Nanobody substitutions against a RelE/ParE family toxin

The starting design is a 124-residue nanobody with no confidently predicted pose on its target, a type II toxin-antitoxin system RelE/ParE family toxin from Niveispirillum sp. All structures and binding changes here are computed predictions, not observations.

Target: MPITWTAEAIGDLQSIRLYIADFNPAAAEGMARRLLDAAEGLVLFPARGERVAGNRRRLSTVPPYSIYYMLEQEQVVILRVLHDRRDISAL

Starting design: QVQLVESGGGLVQAGGSLRLSCAASGRTFDIFIIGWFRQAPGKEREFVAAIEWDSGTTYYADSVKGRFTISRDNAKNTVYLQMNSLKPEDTAVYYCAARTDPRGTSPRRGFDYWGQGTQVTVSS

Computed backbone of the complex, before any changes:
């Protein structure tokens, strides 16, 4: 099952890399790798993430980040990658 | 404003242990990540360890993994660095530093607040 990343999700991943790389470039690469690997696991197990509002699902296997995605037209669409405590409290 | 005060530095023999403390005060709810950097004479300041204030996620420099442990005591607004199996190359001034991430704005780059530093000297 193919994986598609939205522009927003790609930007989220880049922001996470930049944040960590400011003090620890090796850890930034490690976190990015873990998030990419977790998303790739959805190819085999697309329903692994818990259902959230609407048709979206959340995968929380790489704390403190969650991967938000949906299943559409025989593909996994990665919507966002957000920090559990800071990125979703913007209002 | 956030104020940071380090303590616990000193002279120790190689193989020994020290625990550094960093007491945070002021607008501590603004802290996103807090941690430790060190600077030896003639060298650039380098990252040692950090902990995210709310999530508890920890980061370590490769040179200290397995020997140093960062922790926090939320009730005391204090961060600790437990340093075990100390080596002469760990000799440096250790600085506590914090990065804030004000609500509703883009994340800032770099660490905004710094303590005065505490000397750690490891003799052979």
């Amino acid at each position: 099952m193919p994986i598609t990343w939205t522009a927003e999700a790609i930007g989220d991943l880049q922001s996470i890399r930049l944040y960590i790389a400011d003090f620890n470039p090796a850890a930034a690469e490690g976190m990015a790798r873990r998030l990419l690997d977790a998303a790739e696991g959805l190819v085999l197990f697309p329903a692994r993430g818990e259902r959230v509002a609407g048709n979206r699902r959340r995968l929380s296997t790489v704390p403190p980040y969650s991967i938000y995605y949906m299943l559409e037209q025989e593909q996994v669409v990665i919507l966002r990658v957000l920090h559990d405590r800071r990125d979703i409290s913007a209002l | 404003q956030v104020q940071l005060v380090e303590s616990g530095g000193g002279l120790v023999q190689a193989g020994g242990s020290l625990r550094l403390s960093c007491a945070a005060s002021g607008r501590t709810f603004d802290i996103f990540i807090i941690g430790w950097f060190r600077q030896a004479p003639g060298k650039e300041r380098e990252f040692v360890a950090a902990i995210e204030w709310d999530s508890g996620t920890t980061y370590y420099a490769d040179s200290v993994k397995g020997r140093f442990t960062i922790s926090r005591d939320n009730a005391k607004n204090t961060v600790y660095l437990q340093m075990n199996s100390l080596k002469p190359e760990d000799t440096a001034v250790y600085y506590c530093a914090a990065r804030t991430d004000p609500r509703g704005t883009s994340p800032r780059r770099g660490f905004d607040y710094w303590g005065q530093g505490t000397q750690v000297t490891v003799s052979s």

Numbering runs sequentially along each chain, without an antibody scheme. Substitutions are always in the binder, and each step is compared with the incumbent, the best design so far.

1. Problem: Is p.Ile33Leu + p.Arg109Ser, in CDR1 and CDR3, a favourable change? Neither original residue has a reliable target contact. Solution: No, it is predicted to be unfavourable. Shifting an aliphatic branch and removing a positive charge leaves the pose uncertain, so contacts cannot explain the decline.

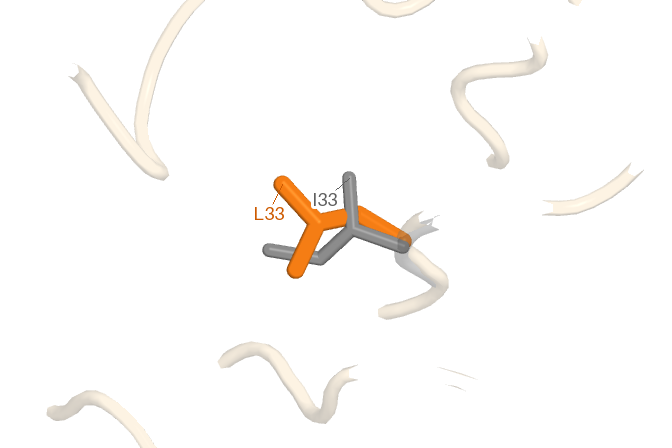
Close-up of p.Ile33Leu, overlaid on the new pose, with the old side chain gray, the new one orange and no target residue (blue in these views) near enough to draw. Each close-up shows one of several predicted models, with close polar atoms joined by dashes; the discussion ignores those that don't recur across predictions.

2. Problem: Would you keep or drop p.Asp101Tyr + p.Phe111Ile? Both sites lie in CDR3, without known partners. Solution: Drop it; predicted binding suffers. An acid becomes aromatic and an aromatic becomes aliphatic, but no dependable pose emerges to show which matters.

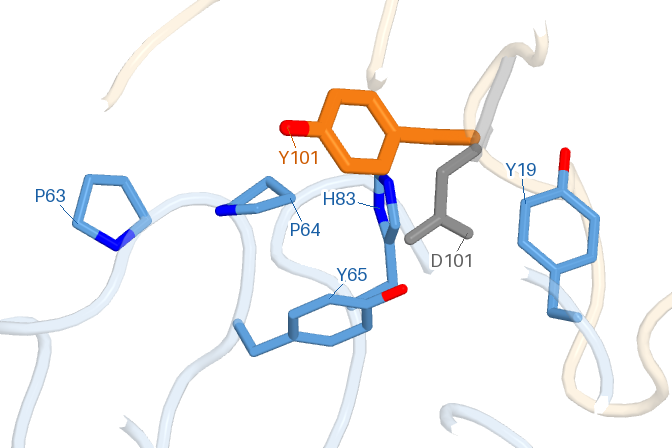
p.Asp101Tyr, overlaid on the new pose, near target Tyr19, Pro64 and His83.

3. Problem: Does p.Phe32Tyr gain or lose affinity? It adds a hydroxyl to a CDR1 ring with no established contacts. Solution: It loses predicted affinity. The placement remains uncertain, leaving the cause open.

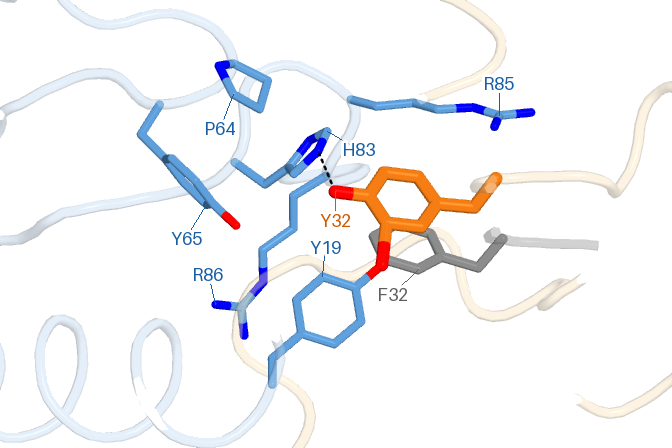
p.Phe32Tyr near target Tyr19, His83 and Arg85.

4. Problem: If p.Arg108Gly were the only difference from the incumbent, would binding stay the same? This CDR3 arginine has no reliable partner. Solution: No, it is predicted to increase, and the variant becomes the incumbent. A pose now emerges, with Gly108 grazing target Asp22. Losing a long side chain, or gaining backbone freedom, may let the loop settle against that helix.

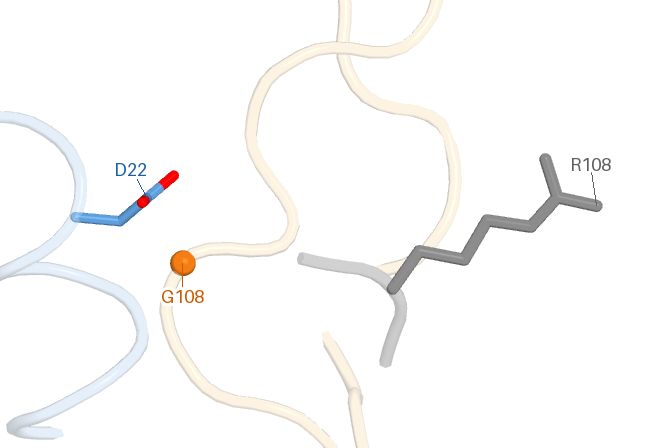
p.Arg108Gly, overlaid on the new pose, beside target Asp22.

5. Problem: Does p.Phe29Ser + p.Phe32Ile lose or gain affinity relative to the incumbent? In CDR1, Phe29 brushes target Arg85, while Phe32 rests against target Tyr19, His83 and Arg85. Solution: It gains predicted affinity and is carried forward. The Ser29 backbone hydrogen-bonds to Arg85, and Ile32 packs against that arginine. Elsewhere, binder Glu52 meets target Pro64, while binder Thr57 and Arg99 hydrogen-bond to the backbones of target Pro63 and Tyr19, respectively. Binder Ile33 and Glu52 lose their Tyr19 interactions, and binder Asp54 stops packing on Arg85. Smaller CDR1 side chains probably let the interface reseat, though neither substitution earns the credit alone.

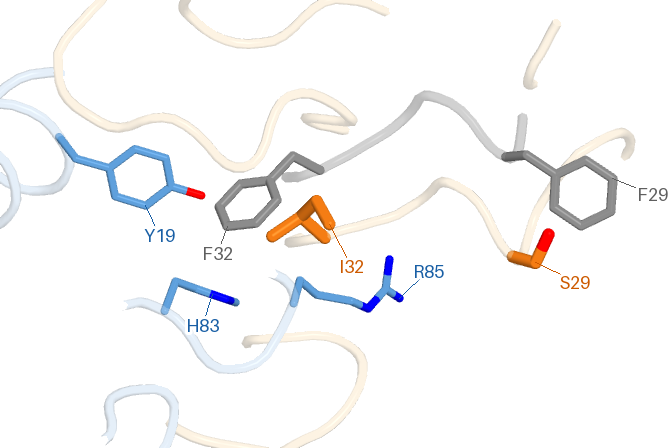
p.Phe29Ser + p.Phe32Ile with target Tyr19, His83 and Arg85.

6. Problem: Does p.Ser55Arg + p.Arg103Thr + p.Gly104Gln do anything to binding? Ser55 in CDR2 lies against target Pro64; in CDR3, Arg103 sits near the like charge of target Arg86, and Gly104 skims target Tyr19. Solution: Yes, it greatly weakens predicted binding. No reliable pose survives. Crowding at 55 or 104 may outweigh any relief of charge repulsion.

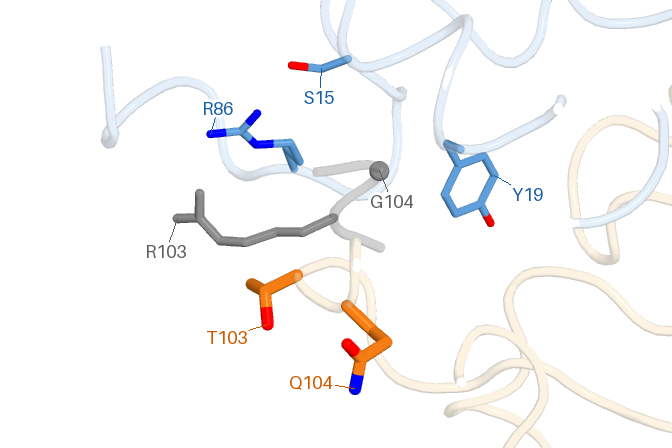
p.Arg103Thr + p.Gly104Gln, overlaid on the earlier pose, with target Ser15, Tyr19 and Arg86.

7. Problem: Is p.Glu52Tyr + p.Arg99Thr favourable? Glu52 in CDR2 packs against target Pro64 and hydrogen-bonds to target His83. Arg99 in CDR3 lies against target Tyr19, bonds to its backbone and forms a salt bridge with target Asp22. Solution: No, it is predicted to be strongly unfavourable. The pose becomes uncertain, plausibly because two polar anchors go at once: threonine lacks arginine's reach and charge, and tyrosine is bulkier than glutamate.

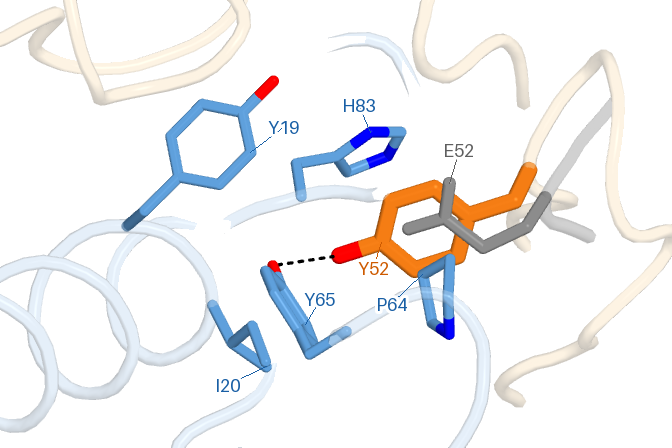
p.Glu52Tyr with target Tyr19, Pro64 and His83.

8. Problem: Would you keep or drop p.Ile31Leu + p.Thr105Ser + p.Phe111Lys? The backbone of Ile31 in CDR1 hydrogen-bonds to target Arg85; in CDR3, Thr105 has no stable partner and Phe111 packs against target Phe23. Solution: Drop it; predicted binding suffers badly. In an altered pose, Leu31 has no lasting contact, Ser105 grazes target Leu82 and Arg85, and the Lys111 backbone bonds to target Tyr19. These seem poor compensation for the lost aromatic packing and CDR1 bond.

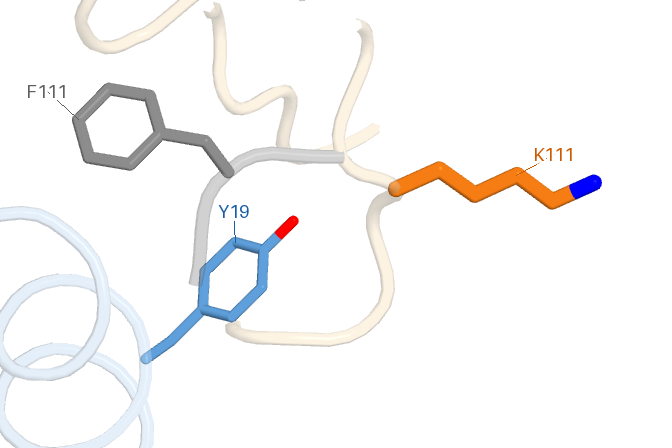
p.Phe111Lys, overlaid on the new pose, beside target Tyr19.

9. Problem: Does p.Ile32Phe + p.Asp54Ser gain or lose affinity? Ile32 leans on target Arg85, with which Asp54 in CDR2 forms a salt bridge. Solution: It loses a great deal of predicted affinity. Phe32 packs against target Tyr19 and His83, binder Glu52 regains its Tyr19 bond, and Ser54 touches Arg85 without pairing charges. The backbone bonds from binder Ser29 and Ile31 to Arg85 vanish, as does the packing of binder Phe37 on target Phe23. A looser hold on Arg85 is the likely cost, and either substitution could contribute.

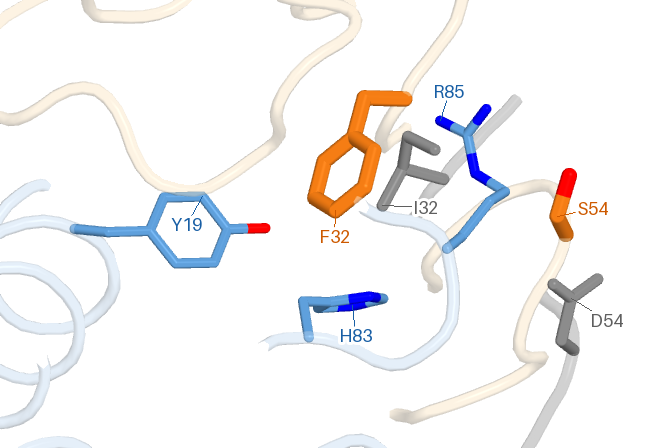
p.Ile32Phe + p.Asp54Ser with target Tyr19, His83 and Arg85.

10. Problem: With only p.Asp101Thr + p.Phe111Tyr changed, would binding stay the same? Asp101 lightly touches target Tyr19, and Phe111 rests on target Phe23. Solution: No, it is predicted to fall sharply. The binder has no dependable placement. A hydroxyl may fit poorly beside Phe23, or Asp101 may help shape CDR3; this step cannot separate the two.

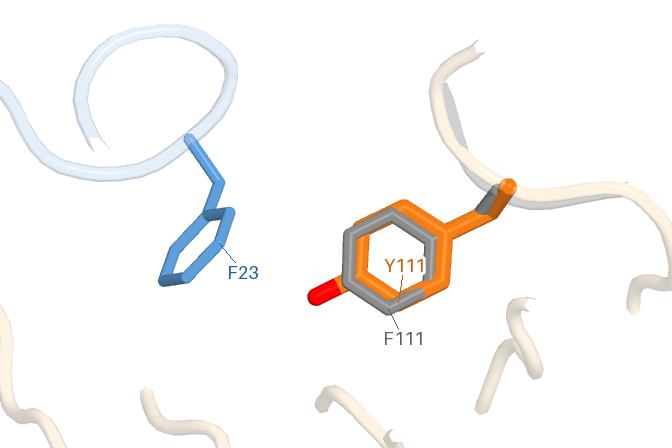
p.Phe111Tyr, overlaid on the earlier pose, beside target Phe23.

11. Problem: Does p.Arg99Phe lose or gain affinity relative to the incumbent? Arg99 engages both target Tyr19 and Asp22. Solution: It loses heavily in predicted affinity, and the pose becomes unreliable. A phenyl ring can pack, but it supplies neither a charge for Asp22 nor a hydrogen bond for the Tyr19 backbone, which probably explains the loss.

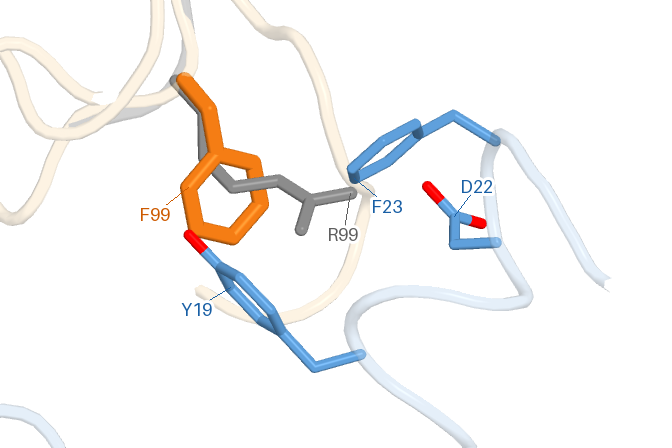
p.Arg99Phe, overlaid on the earlier pose, with target Tyr19, Asp22 and Phe23.

12. Problem: Does p.Ile33Leu on its own do anything to binding? Ile33 now packs against target Phe23. Solution: Not really; it is predicted to be about neutral, and the incumbent stays. Leu33 keeps that contact, as suits a similarly sized hydrophobic residue. Binder Ile32 gains packing on target Tyr19, binder Arg99 reaches Phe23, and the binder Thr105 backbone bonds to target Arg86, while binder Phe37 leaves Phe23. These shifts apparently yield no net benefit.

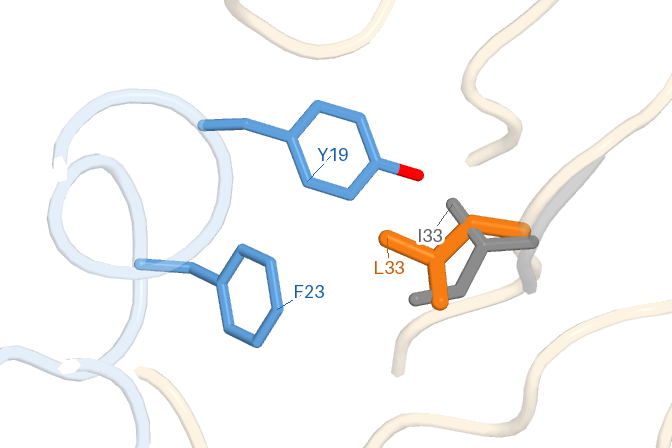
p.Ile33Leu with target Tyr19 and Phe23.

13. Problem: Is p.Ile31Arg favourable? Ile31 bonds to target Arg85 through its backbone. Solution: No, it is predicted to be very unfavourable, with no trustworthy pose. Since leucine here also accompanied loss of that bond, isoleucine's shape may help position CDR1. Arginine could additionally be repelled by target Arg85 and Arg86.

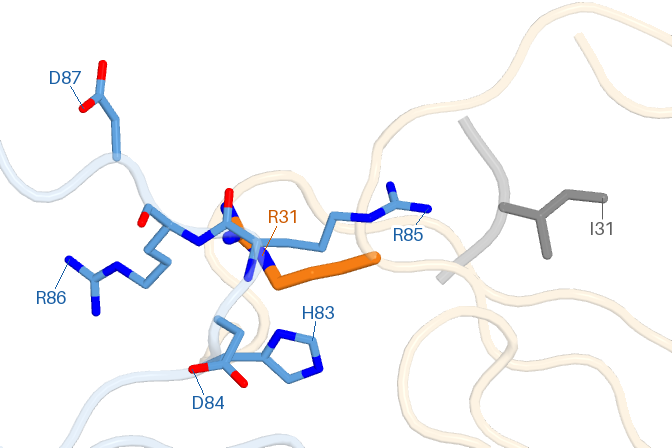
p.Ile31Arg, overlaid on the earlier pose, beside target His83 through Asp87.

14. Problem: Would you keep or drop p.Arg103Trp? Arg103 sits close to positively charged target Arg86. Solution: Either way; predicted binding hardly shifts, so the incumbent stays. Trp103 removes the like-charge pairing and packs against target Ser15, Ile16, Leu82 and Arg86. The contacts do not explain why this brings no gain.

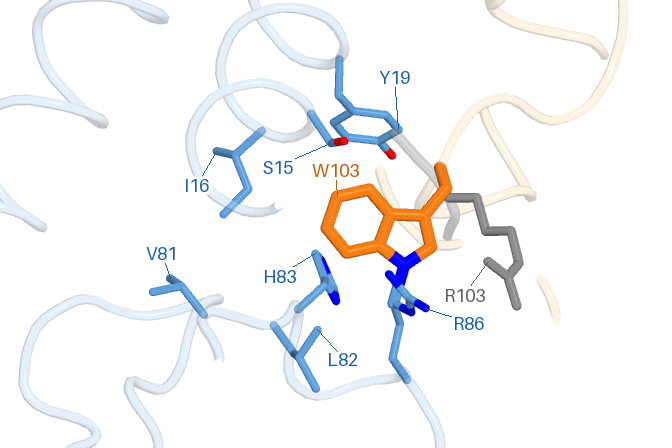
p.Arg103Trp with target Ser15, Ile16, Leu82 and Arg86.

15. Problem: Does p.Arg99Tyr gain or lose affinity? It replaces the arginine linking target Tyr19 and Asp22. Solution: It suffers a large predicted loss, and no firm pose remains. Tyrosine can donate a hydrogen bond, yet fares poorly just as phenylalanine does, suggesting that this site needs arginine's charge and flexible reach.

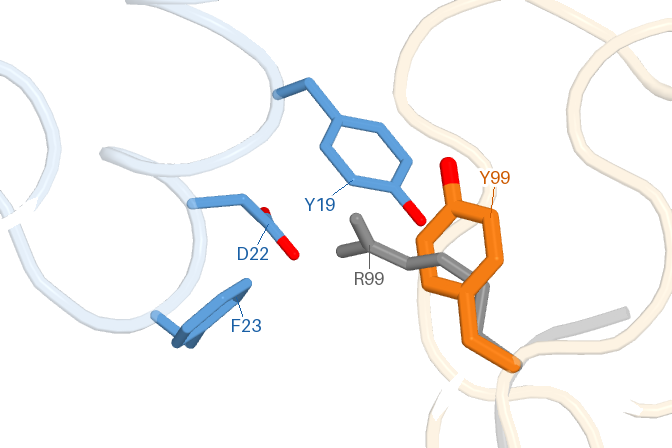
p.Arg99Tyr, overlaid on the earlier pose, with target Tyr19, Asp22 and Phe23.

16. Problem: With only p.Ile32Phe + p.Ile33Leu + p.Thr105Val changed, would binding stay the same? Ile32 contacts target Arg85, Ile33 contacts target Phe23, and Thr105 has no consistent partner. Solution: No, it is predicted to drop steeply, leaving the placement unresolved. Leu33 alone is tolerated, so suspicion falls on the ring at 32, also present in step 9, although Val105 cannot be excluded.

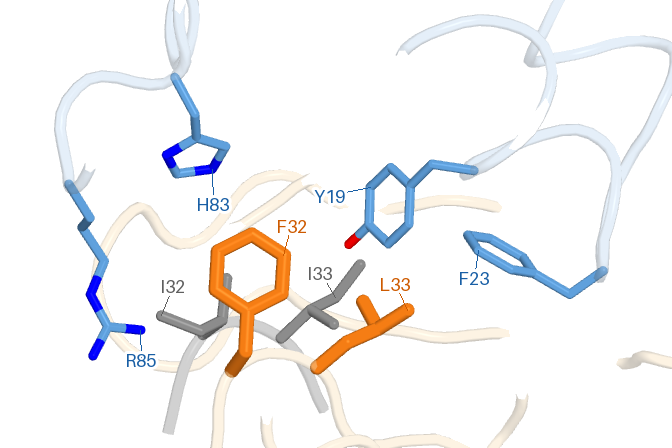
p.Ile32Phe + p.Ile33Leu with target Tyr19, Phe23, His83 and Arg85.

17. Problem: Does p.Ile33Leu + p.Ile34Val + p.Pro102Phe lose or gain affinity relative to the incumbent? In CDR1, Ile33 touches target Phe23 and Ile34 has no stable target contact; Pro102 in CDR3 skims target Tyr19, His83 and Arg85. Solution: It gains predicted affinity and becomes the incumbent. Phe102 packs against all of those proline neighbours and target Arg86 too. Leu33 stays on Phe23, Val34 remains without a steady partner, binder Asp54 adds packing on Arg85, and binder Phe37 leaves Phe23. A ring suits aromatic and arginine neighbours, making Phe102 the likeliest contributor, though it is never tested alone.

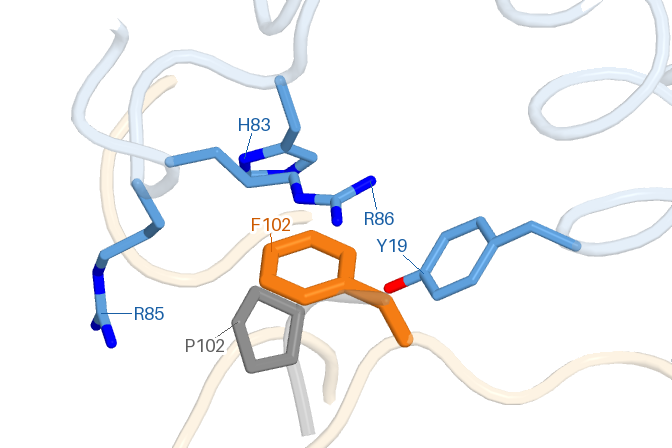
p.Pro102Phe with target Tyr19, His83, Arg85 and Arg86.

The best design overall carries p.Phe29Ser + p.Phe32Ile + p.Ile33Leu + p.Ile34Val + p.Pro102Phe + p.Arg108Gly. Its modelled interface is confident, and its predicted binding is far better than the starting design's.

Final design: QVQLVESGGGLVQAGGSLRLSCAASGRTSDIILVGWFRQAPGKEREFVAAIEWDSGTTYYADSVKGRFTISRDNAKNTVYLQMNSLKPEDTAVYYCAARTDFRGTSPGRGFDYWGQGTQVTVSS

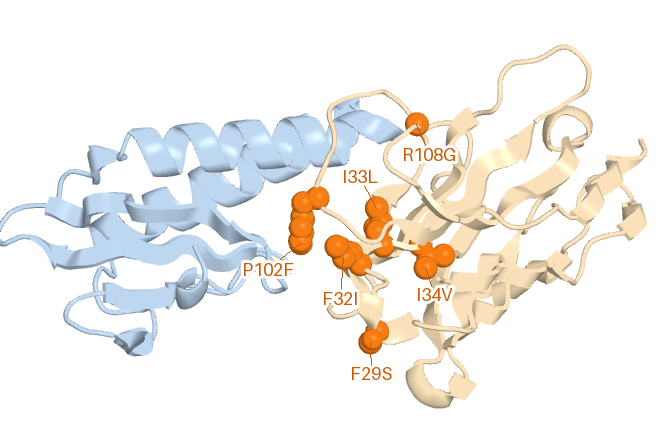
The final complex, with the target pale blue, the binder pale orange and side chains that differ from the start as orange spheres.

Along the target's Tyr19 to Phe23 helix, the predictions favor arginine at binder position 99, paired with Asp22, and glycine at 108, whose backbone joins that of binder Gly110 in bonding to the same acid. Target Phe23 takes hydrophobic company from binder Leu33, Phe47, Tyr59 and Phe111. Tyr59 also covers target Ile20, Ala27 and Met31, while binder Phe47 and the Tyr60 backbone engage target Asn24.

Around target His83 and Arg85, the favored design offers acids at binder 52 and 54, backbone bonds from Ser29 and Ile31, a compact isoleucine at 32 and an aromatic ring at 102. Small binder Ser55 and Thr57 fit against the target's Pro63 and Pro64 loop.

The predictions most clearly discourage aromatics at 99 and arginine at 31. Restoring phenylalanine at 32, enlarging 55 or 104, removing either CDR2 acid and replacing Phe111 also look risky, though those substitutions are tested only in combination.